# Substitutions in a minibinder against Collembola peptidyl-tRNA hydrolase

The target was peptidyl-tRNA hydrolase from Collembola.

Target sequence: MEDKSMFYWGLGSAVVFGVGFVSGIVYRKIVAPSKSSEAMVDTFARAARLTAIRAKGLGRNHKMVFVVRTDLGMGKGKIAAQCCHAAVMCYQKAMVMDTANLDLWEATGAAKICLKADGNETNLLELKKKARDLEIMNAVVRDAGHTQVDPGTITVLGLGPAPVTELDKVTGHLKLL

Starting binder sequence: QPISWRDFLRIEYEEAKRRVAAAAARSGSSSSGSAAARRRARREILQQVFDAEDKFLRENPRAGYQ

Folding the sequences together gives this model.
């Protein structure tokens, strides 16, 4: 008797899977008859991503991180502007190459965190390399203003948007700005 | 007329996708549609784009934000 209930669970699962597969084929034929295979794949992929966003957004945080050099003596307004540049650059990169994390970040509040780095430009480039190895969107902001040190000095590193747990692998040791 | 950093990224991303897809097709791998194969392809695509972006910005320093 109990063995039959296991068979029914298996059959129920197979039927649900089969119905999903057939429904996808019928949708393709009815809704998008020409160029339909590419259009249906795109539609299915979008629906699956939206479903995943809803499921993950309830239990997962995403953030965008800005690492600010404190050795340059930038005033508050300059820091703010440089972080805005970093945010735009990271957003534009994610729009091209990482829409899944972009959508999750926007659905979970689009959190933006400013951290400080005590070192020099080399420290930011090391963090950038770590982010690259983790496939995290990353961008450096270079200032062309009157710093008197070096034209094109790296001022801020932008990272993400990405899951907090992934970003902490790169910047979890840094303190808030 | 030089292209913008944003247009460069879009072009390079599409080209990287084509290169990786062509390499997979040439190898004849039966696993090319698997989840693991897709993850490997994405890693290769992103590394190619990141390398190309670094080169582009070295050669065009005014193309980035200032």
């Amino acid at each position: 008797m109990e063995d039959k209930s296991m068979f029914y669970w298996g059959l129920g699962s197979a039927v649900v899977f089969g119905v999903g597969f057939v429904s996808g084929i019928v949708y393709r034929k009815i809704v998008a008859p020409s160029k339909s295979s590419e259009a249906m794949v795109d539609t299915f992929a979008r629906a699956a991503r939206l479903t995943a966003i809803r499921a993950k957004g309830l239990g997962r945080n995403h953030k965008m991180v800005f690492v600010v050099r404190t050795d340059l003596g930038m005033g508050k307004g300059k820091i703010a502007a440089q972080c805005c540049h970093a945010a735009v650059m990271c957003y534009q990169k994610a729009m091209v190459m990482d829409t899944a994390n972009l959508d999750l970040w926007e659905a979970t509040g689009a959190a933006k965190i400013c951290l400080k780095a005590d070192g020099n430009e080399t420290n930011l480039l090391e963090l950038k390399k770590k982010a690259r190895d983790l496939e995290i969107m990353n961008a450096v902001v270079r200032d062309a203003g009157h710093t008197q040190v070096d034209p094109g000095t790296i001022t801020v590193l932008g990272l993400g948007p990405a899951p907090v747990t992934e970003l902490d692998k790169v910047t979890g040791h840094l303190k808030l700005l | 007329q030089p292209i913008s950093w944003r247009d460069f990224l879009r072009i390079e991303y599409e080209e990287a996708k084509r290169r990786v897809a062509a390499a997979a097709a040439r190898s004849g791998s039966s696993s090319s549609g698997s989840a693991a194969a897709r993850r490997r392809a994405r890693r290769e695509i992103l590394q190619q784009v990141f390398d190309a972006e670094d080169k582009f910005l070295r050669e065009n320093p005014r193309a980035g934000y200032q």

All structures and effects described here were computed, and none was confirmed by experiment.

Round 1. R42L and E53H were examined together in the binder's second helix. R42 had hydrogen-bonded to the backbone of target M97 and formed a salt bridge with target D98, while E53 paired with target K93. Predicted binding was greatly diminished. Neither new residue held a steady contact, and the binder sat differently. Losing two charge pairs probably unseated the helix, though neither substitution could be blamed alone.

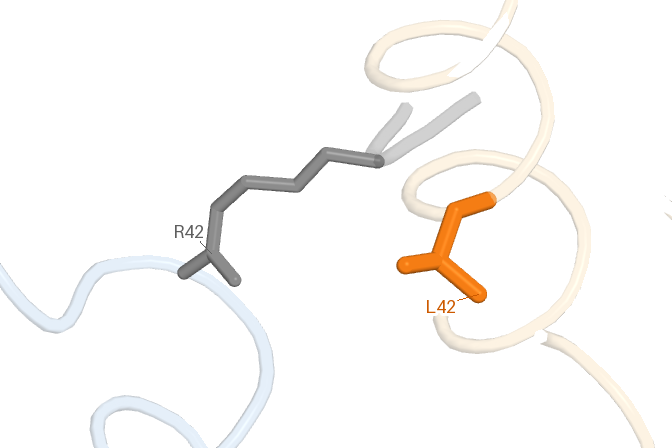
R42L, with the old binder overlaid on the new pose, the old side chain gray and the new one orange; no target residue (otherwise blue) is near enough to appear. Only one of the repeated predictions is pictured each time, with dashes for its possible hydrogen bonds; a bond that most other predictions lack is treated as absent in the text.

Round 2. L46K replaced a second-helix leucine that lay against target M97, E135 and M137. Computed binding was essentially unaltered. K46 formed a salt bridge with target E135, perhaps offsetting the lost packing and the loss of binder R42's links to target M97 and D98. The starting design was kept.

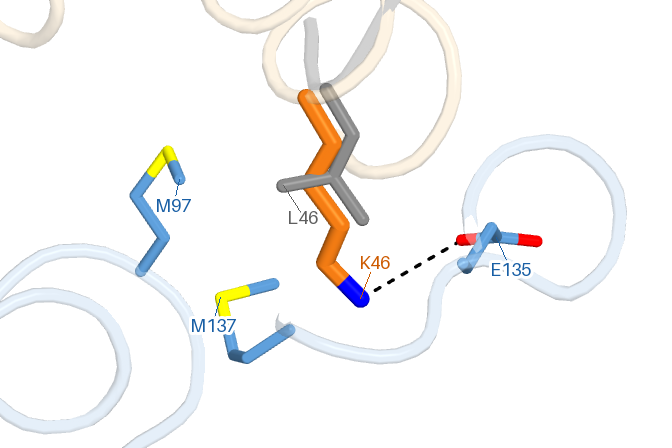
L46K with target M97, E135 and M137.

Round 3. L9P altered a first-helix residue that grazed target K93, V96 and M97. It came with Y65H in the C-terminal tail, where tyrosine contacted target H85, V88, M89 and Q92. The variant ranked far below the starting design as a predicted binder. P9 had no steady contact, and binder W5 left target K93, although H65 made hydrogen bonds to target H85 and R142. Proline may have distorted the helix, but its effect was not isolated.

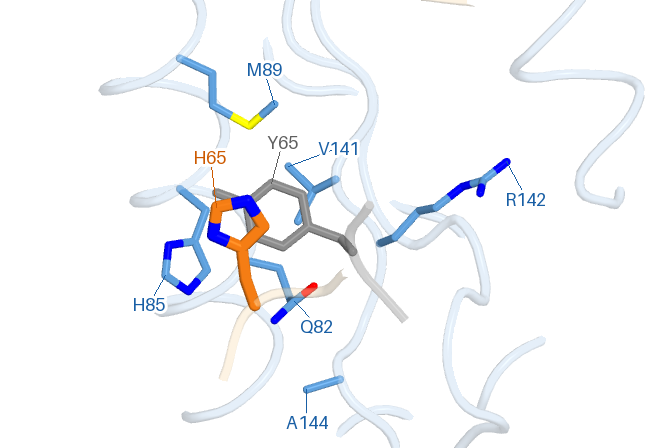
Y65H, with the old binder overlaid on the new pose, near target H85, M89 and R142.

Round 4. R6L changed a first-helix residue that only brushed target Q92, and F50W enlarged a second-helix ring resting on target R132 and M137. When both were introduced, predicted binding improved. L6 packed against target Q92, and W50 against target R132 and E135. Binder E53 gained a salt bridge to target R132, and the tail reached target A144 and P151, while binder Q47, D51 and D54 each lost a polar contact. Closer packing may have outweighed those losses. The pair was carried forward as the best design so far.

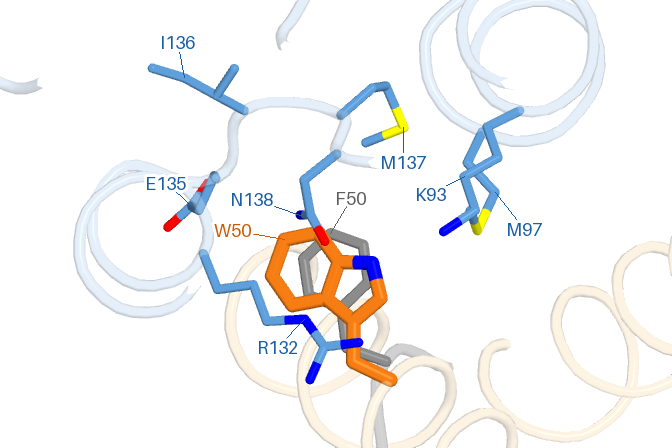
F50W among target residues including R132, E135 and M137.

Round 5. S31G was examined in a binder loop with no steady hold on the target. Modelled binding was practically unaffected. Glycine made no lasting contact either, as suited a position outside the interface, and it was not retained.

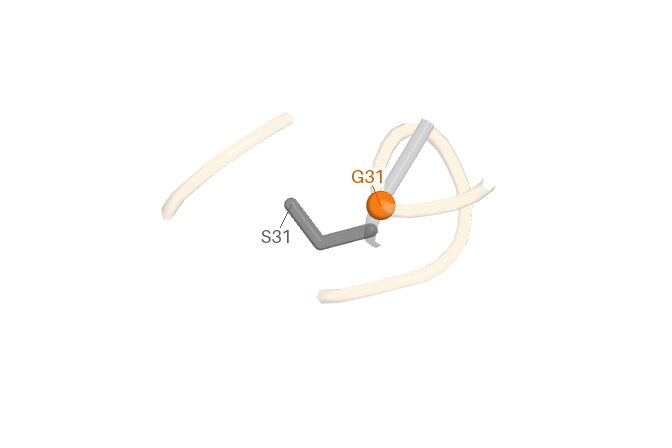
S31G, with no target residue close enough to appear.

Round 6. W5Y and L6R changed neighbors in the first helix, where W5 lay on target M89 and K93, and L6 on target Q92. Weaker binding was computed. Y5 kept both partners and added a hydrogen bond to target K93, but R6 scarcely reached target Q92. Binder R10 lost target V96, and the tail lost a backbone bond to target A144. Looser packing along the helix was a possible cause.

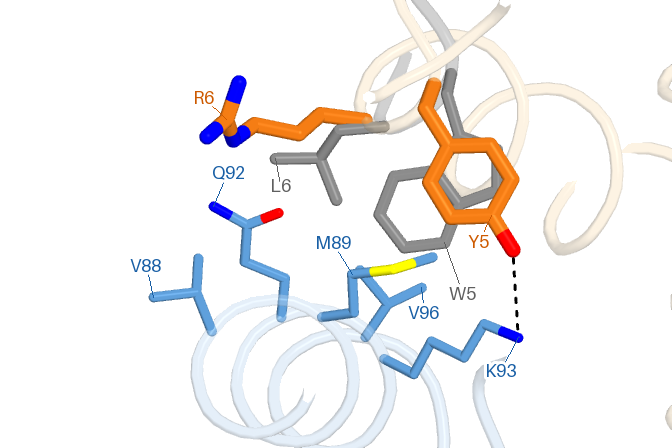
W5Y and L6R near target M89, Q92 and K93.

Round 7. V49F replaced a second-helix valine touching target M97. Alongside it, Q66G removed the terminal side chain, which contacted target H85, M89 and V141. The variant ranked below the best design so far in predicted binding. G66 kept only a backbone hydrogen bond to target R142. F49 still touched target M97, but binder L46 lost both target methionines, M97 and M137. Crowding by the ring, a weakened tail, or both could have been responsible.

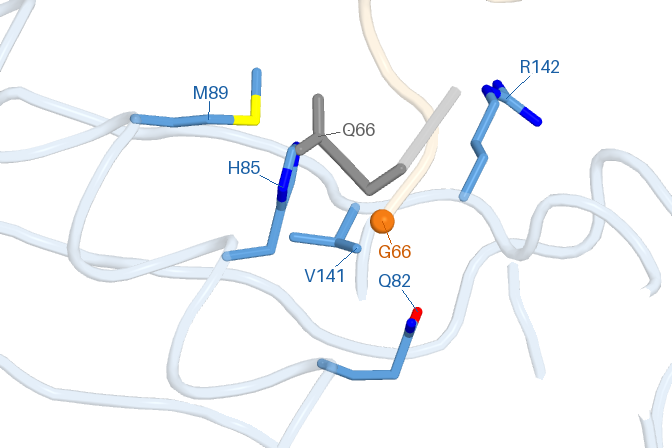
Q66G near target H85, M89, V141 and R142.

Round 8. W5Y and W50F shrank two binder tryptophans, the first lying on target M89 and K93, the second on target R132 and E135. With both introduced, predicted binding held about steady. Y5 kept the same partners, F50 packed on target K93, R132 and M137, and binder L9 gained target Q92 and V96. This repacking may have balanced losses elsewhere, including binder E53's bridge to target R132. Neither substitution was kept.

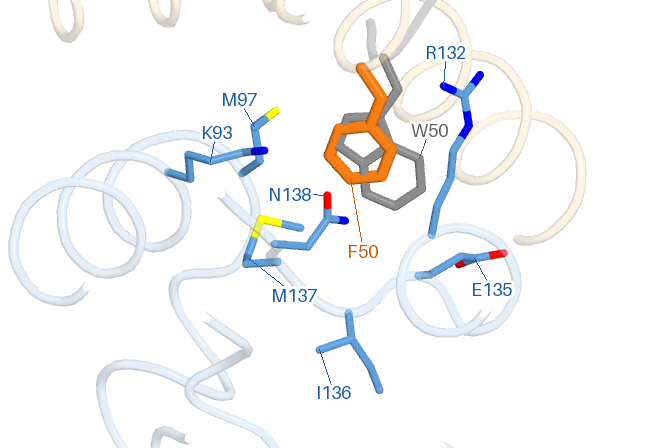
W50F among target residues including K93, R132 and M137.

Round 9. W5Y was examined alone, again replacing the ring on target M89 and K93. Predicted binding was diminished. Y5 packed against and hydrogen-bonded to target K93 but lost target M89. The larger indole probably spanned both more reliably, although round 8 showed that tyrosine could suffice in another context. W5Y alone might also have explained the decline in round 6.

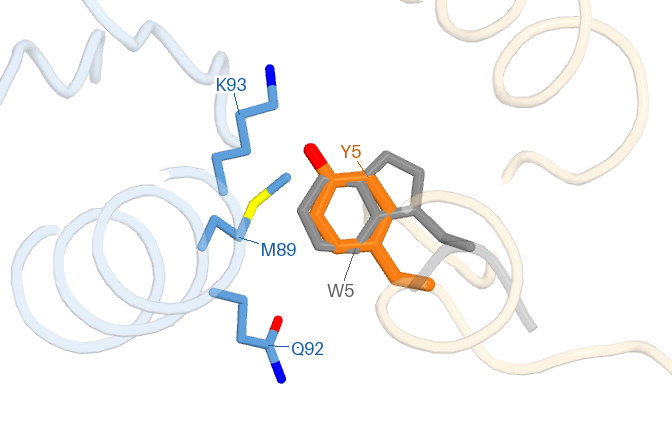
W5Y with target M89, Q92 and K93.

Round 10. G64P changed a tail glycine that barely met target R142. Computed binding was about the same. P64 packed on target M89, while binder Y65 moved from target R142, A144 and P151 to target H85 and V141. The tail apparently traded one set of contacts for a comparable one, and glycine was kept.

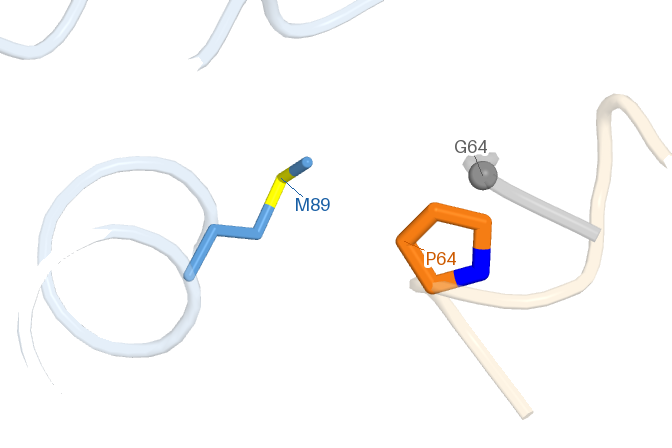
G64P beside target M89, with the old binder overlaid on the new pose.

Round 11. V49D put a charge in place of the binder valine resting on target M97. The variant was predicted to rank below the best design so far. D49 still touched that methionine, and binder D54 regained a salt bridge to target K128. The likely costs were shielding a carboxylate from water against a nonpolar side chain, and aspartate's poor fit in helices.

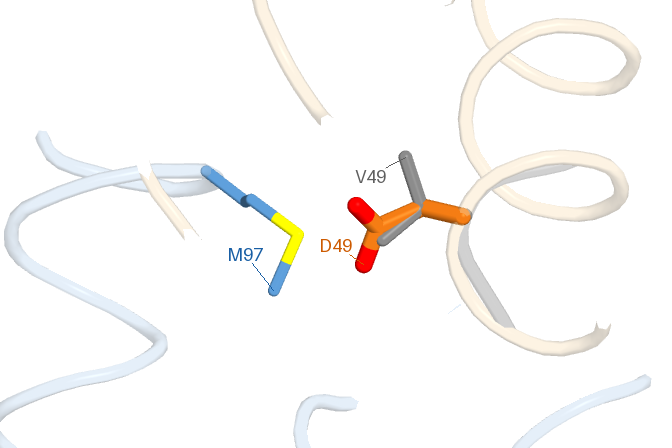
V49D beside target M97.

Round 12. W50F, at the ring contacting target R132 and E135, was combined with G64P, at the glycine near target R142. Modelled binding held roughly steady. F50 packed on target R132 and M137, and P64 on target M89. Binder D51 replaced E53 in pairing with target R132. Since G64P alone had been neutral, either ring seemed adequate at position 50, which pointed to R6L in round 4 without proving its role. Neither substitution was kept.

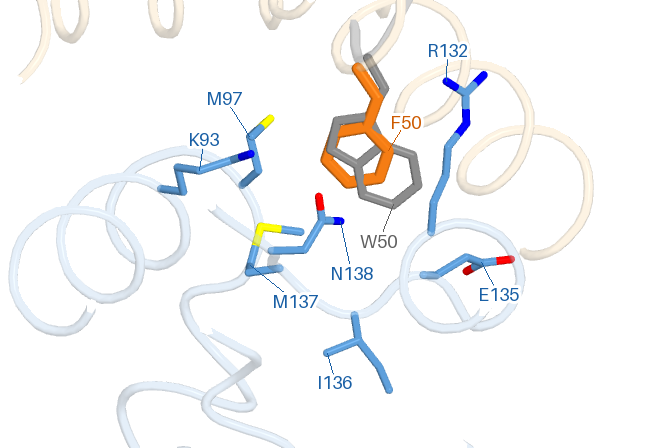
W50F with target R132, E135, M137 and their neighbors.

Round 13. E15R was examined at a first-helix position lacking steady target contact. Predicted binding was essentially unaffected. R15 also found no partner, which probably explained why reversing the charge mattered so little. E15 was retained.

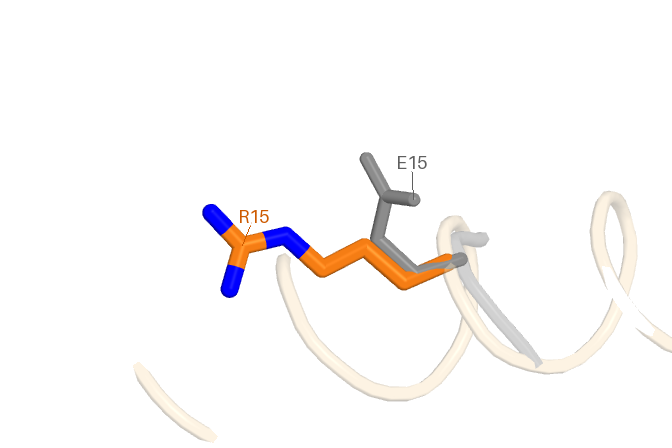
E15R, with no target residue within drawing range.

Round 14. Q66R replaced the terminal glutamine, which hydrogen-bonded to target H85, packed on target H85, M89 and V141, and made backbone bonds with target R142 and A144. Tighter binding was computed. R66 preserved the backbone bonds and the packing on target H85 and M89, but lost the other contacts. The contacts therefore did not explain the gain. Q66R joined the best design so far.

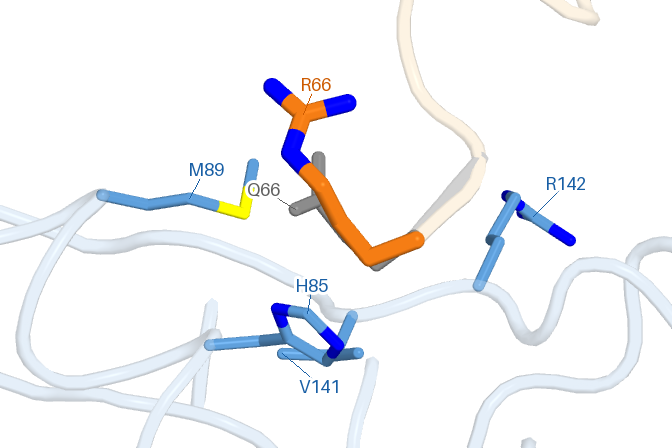
Q66R with target H85, M89, V141 and R142.

Round 15. R66V shortened the terminal side chain that lay across target H85 and M89. In predicted binding, the variant fell below the best design so far. V66 kept the backbone bonds and touched target H85 but not M89, and binder W5 lost target M89 and K93. Length probably mattered, since glutamine and arginine reached the methionine whereas valine and glycine did not.

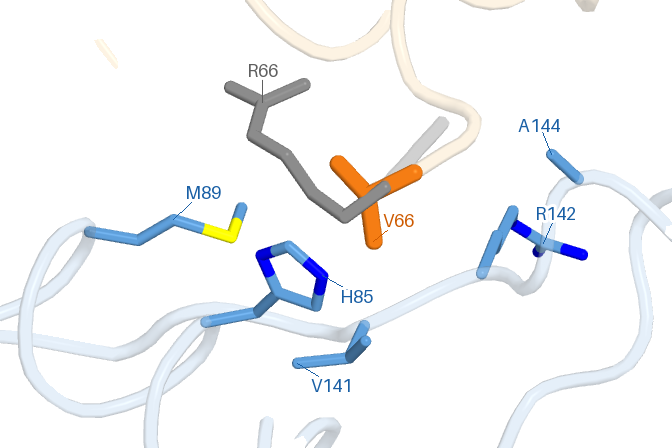
R66V near target H85, M89, R142 and A144.

Round 16. R43K changed a second-helix arginine that packed against target E135 and formed a salt bridge with it. When it was introduced, predicted binding stayed about level. K43 kept the packing without the bridge, suggesting that this charge pair contributed little. R43 was retained.

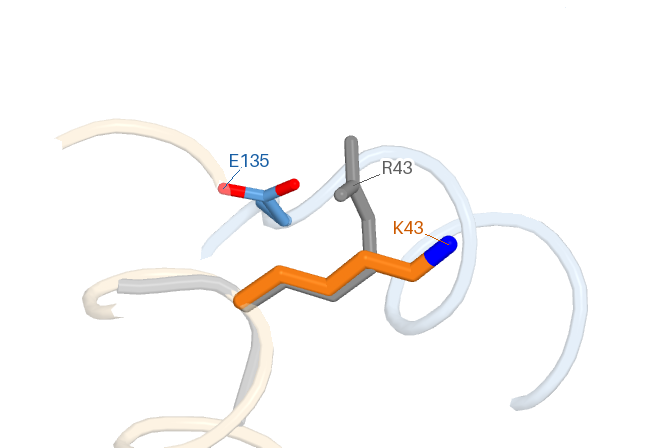
R43K beside target E135.

Round 17. E53L was examined at the second-helix glutamate bridging target K93 and R132. Predicted binding was sharply diminished, and the binder could no longer be placed with confidence, so no new contacts could be assigned. Leucine presumably left two positive charges without their shared partner. Loss of this glutamate might also have accounted for round 1.

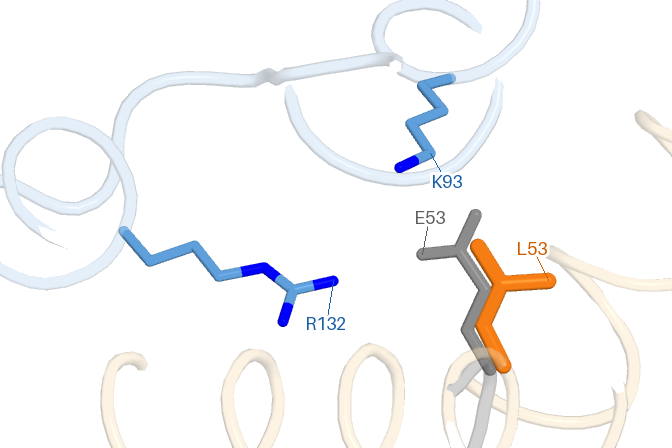
E53L, with the variant overlaid on the earlier pose, near target K93 and R132.

The best design overall came from round 14 and carried R6L, F50W and Q66R. It was predicted to bind far better than the starting design, with a confidently modelled interface.

Final binder sequence: QPISWLDFLRIEYEEAKRRVAAAAARSGSSSSGSAAARRRARREILQQVWDAEDKFLRENPRAGYR

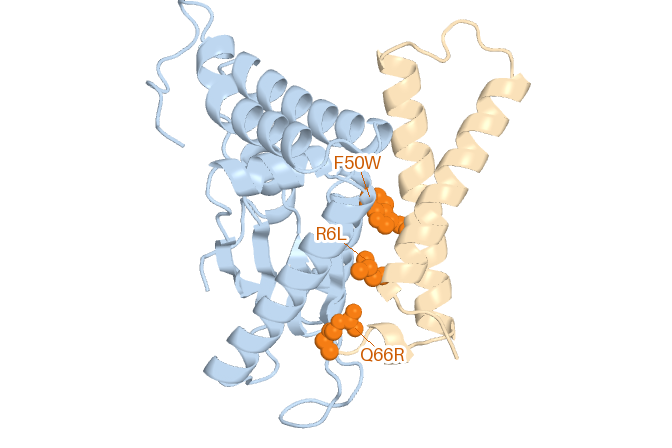
The final complex, with the target pale blue, the binder pale orange and side chains that differ from the start as orange spheres.

Against this target, the predictions most clearly favored an acidic residue at binder position 53, facing target K93 and R132. They also favored packing along the target helix from M89 to M97, with tryptophan at binder position 5, probably leucine at 6, and a small nonpolar residue such as valine at 49. Binder position 50 accepted either phenylalanine or tryptophan against target R132. At position 66, a long side chain, best of all arginine, covered target H85 and M89 while the backbone paired with target R142 and A144.

Binder positions 15, 31, 43, 46 and 64 tolerated the substitutions tried. The predictions argued against removing the charge at 53, placing aspartate against target M97, shortening residue 66 or introducing W5Y alone. Proline in the first helix was also suspect, though it was tested only with another substitution.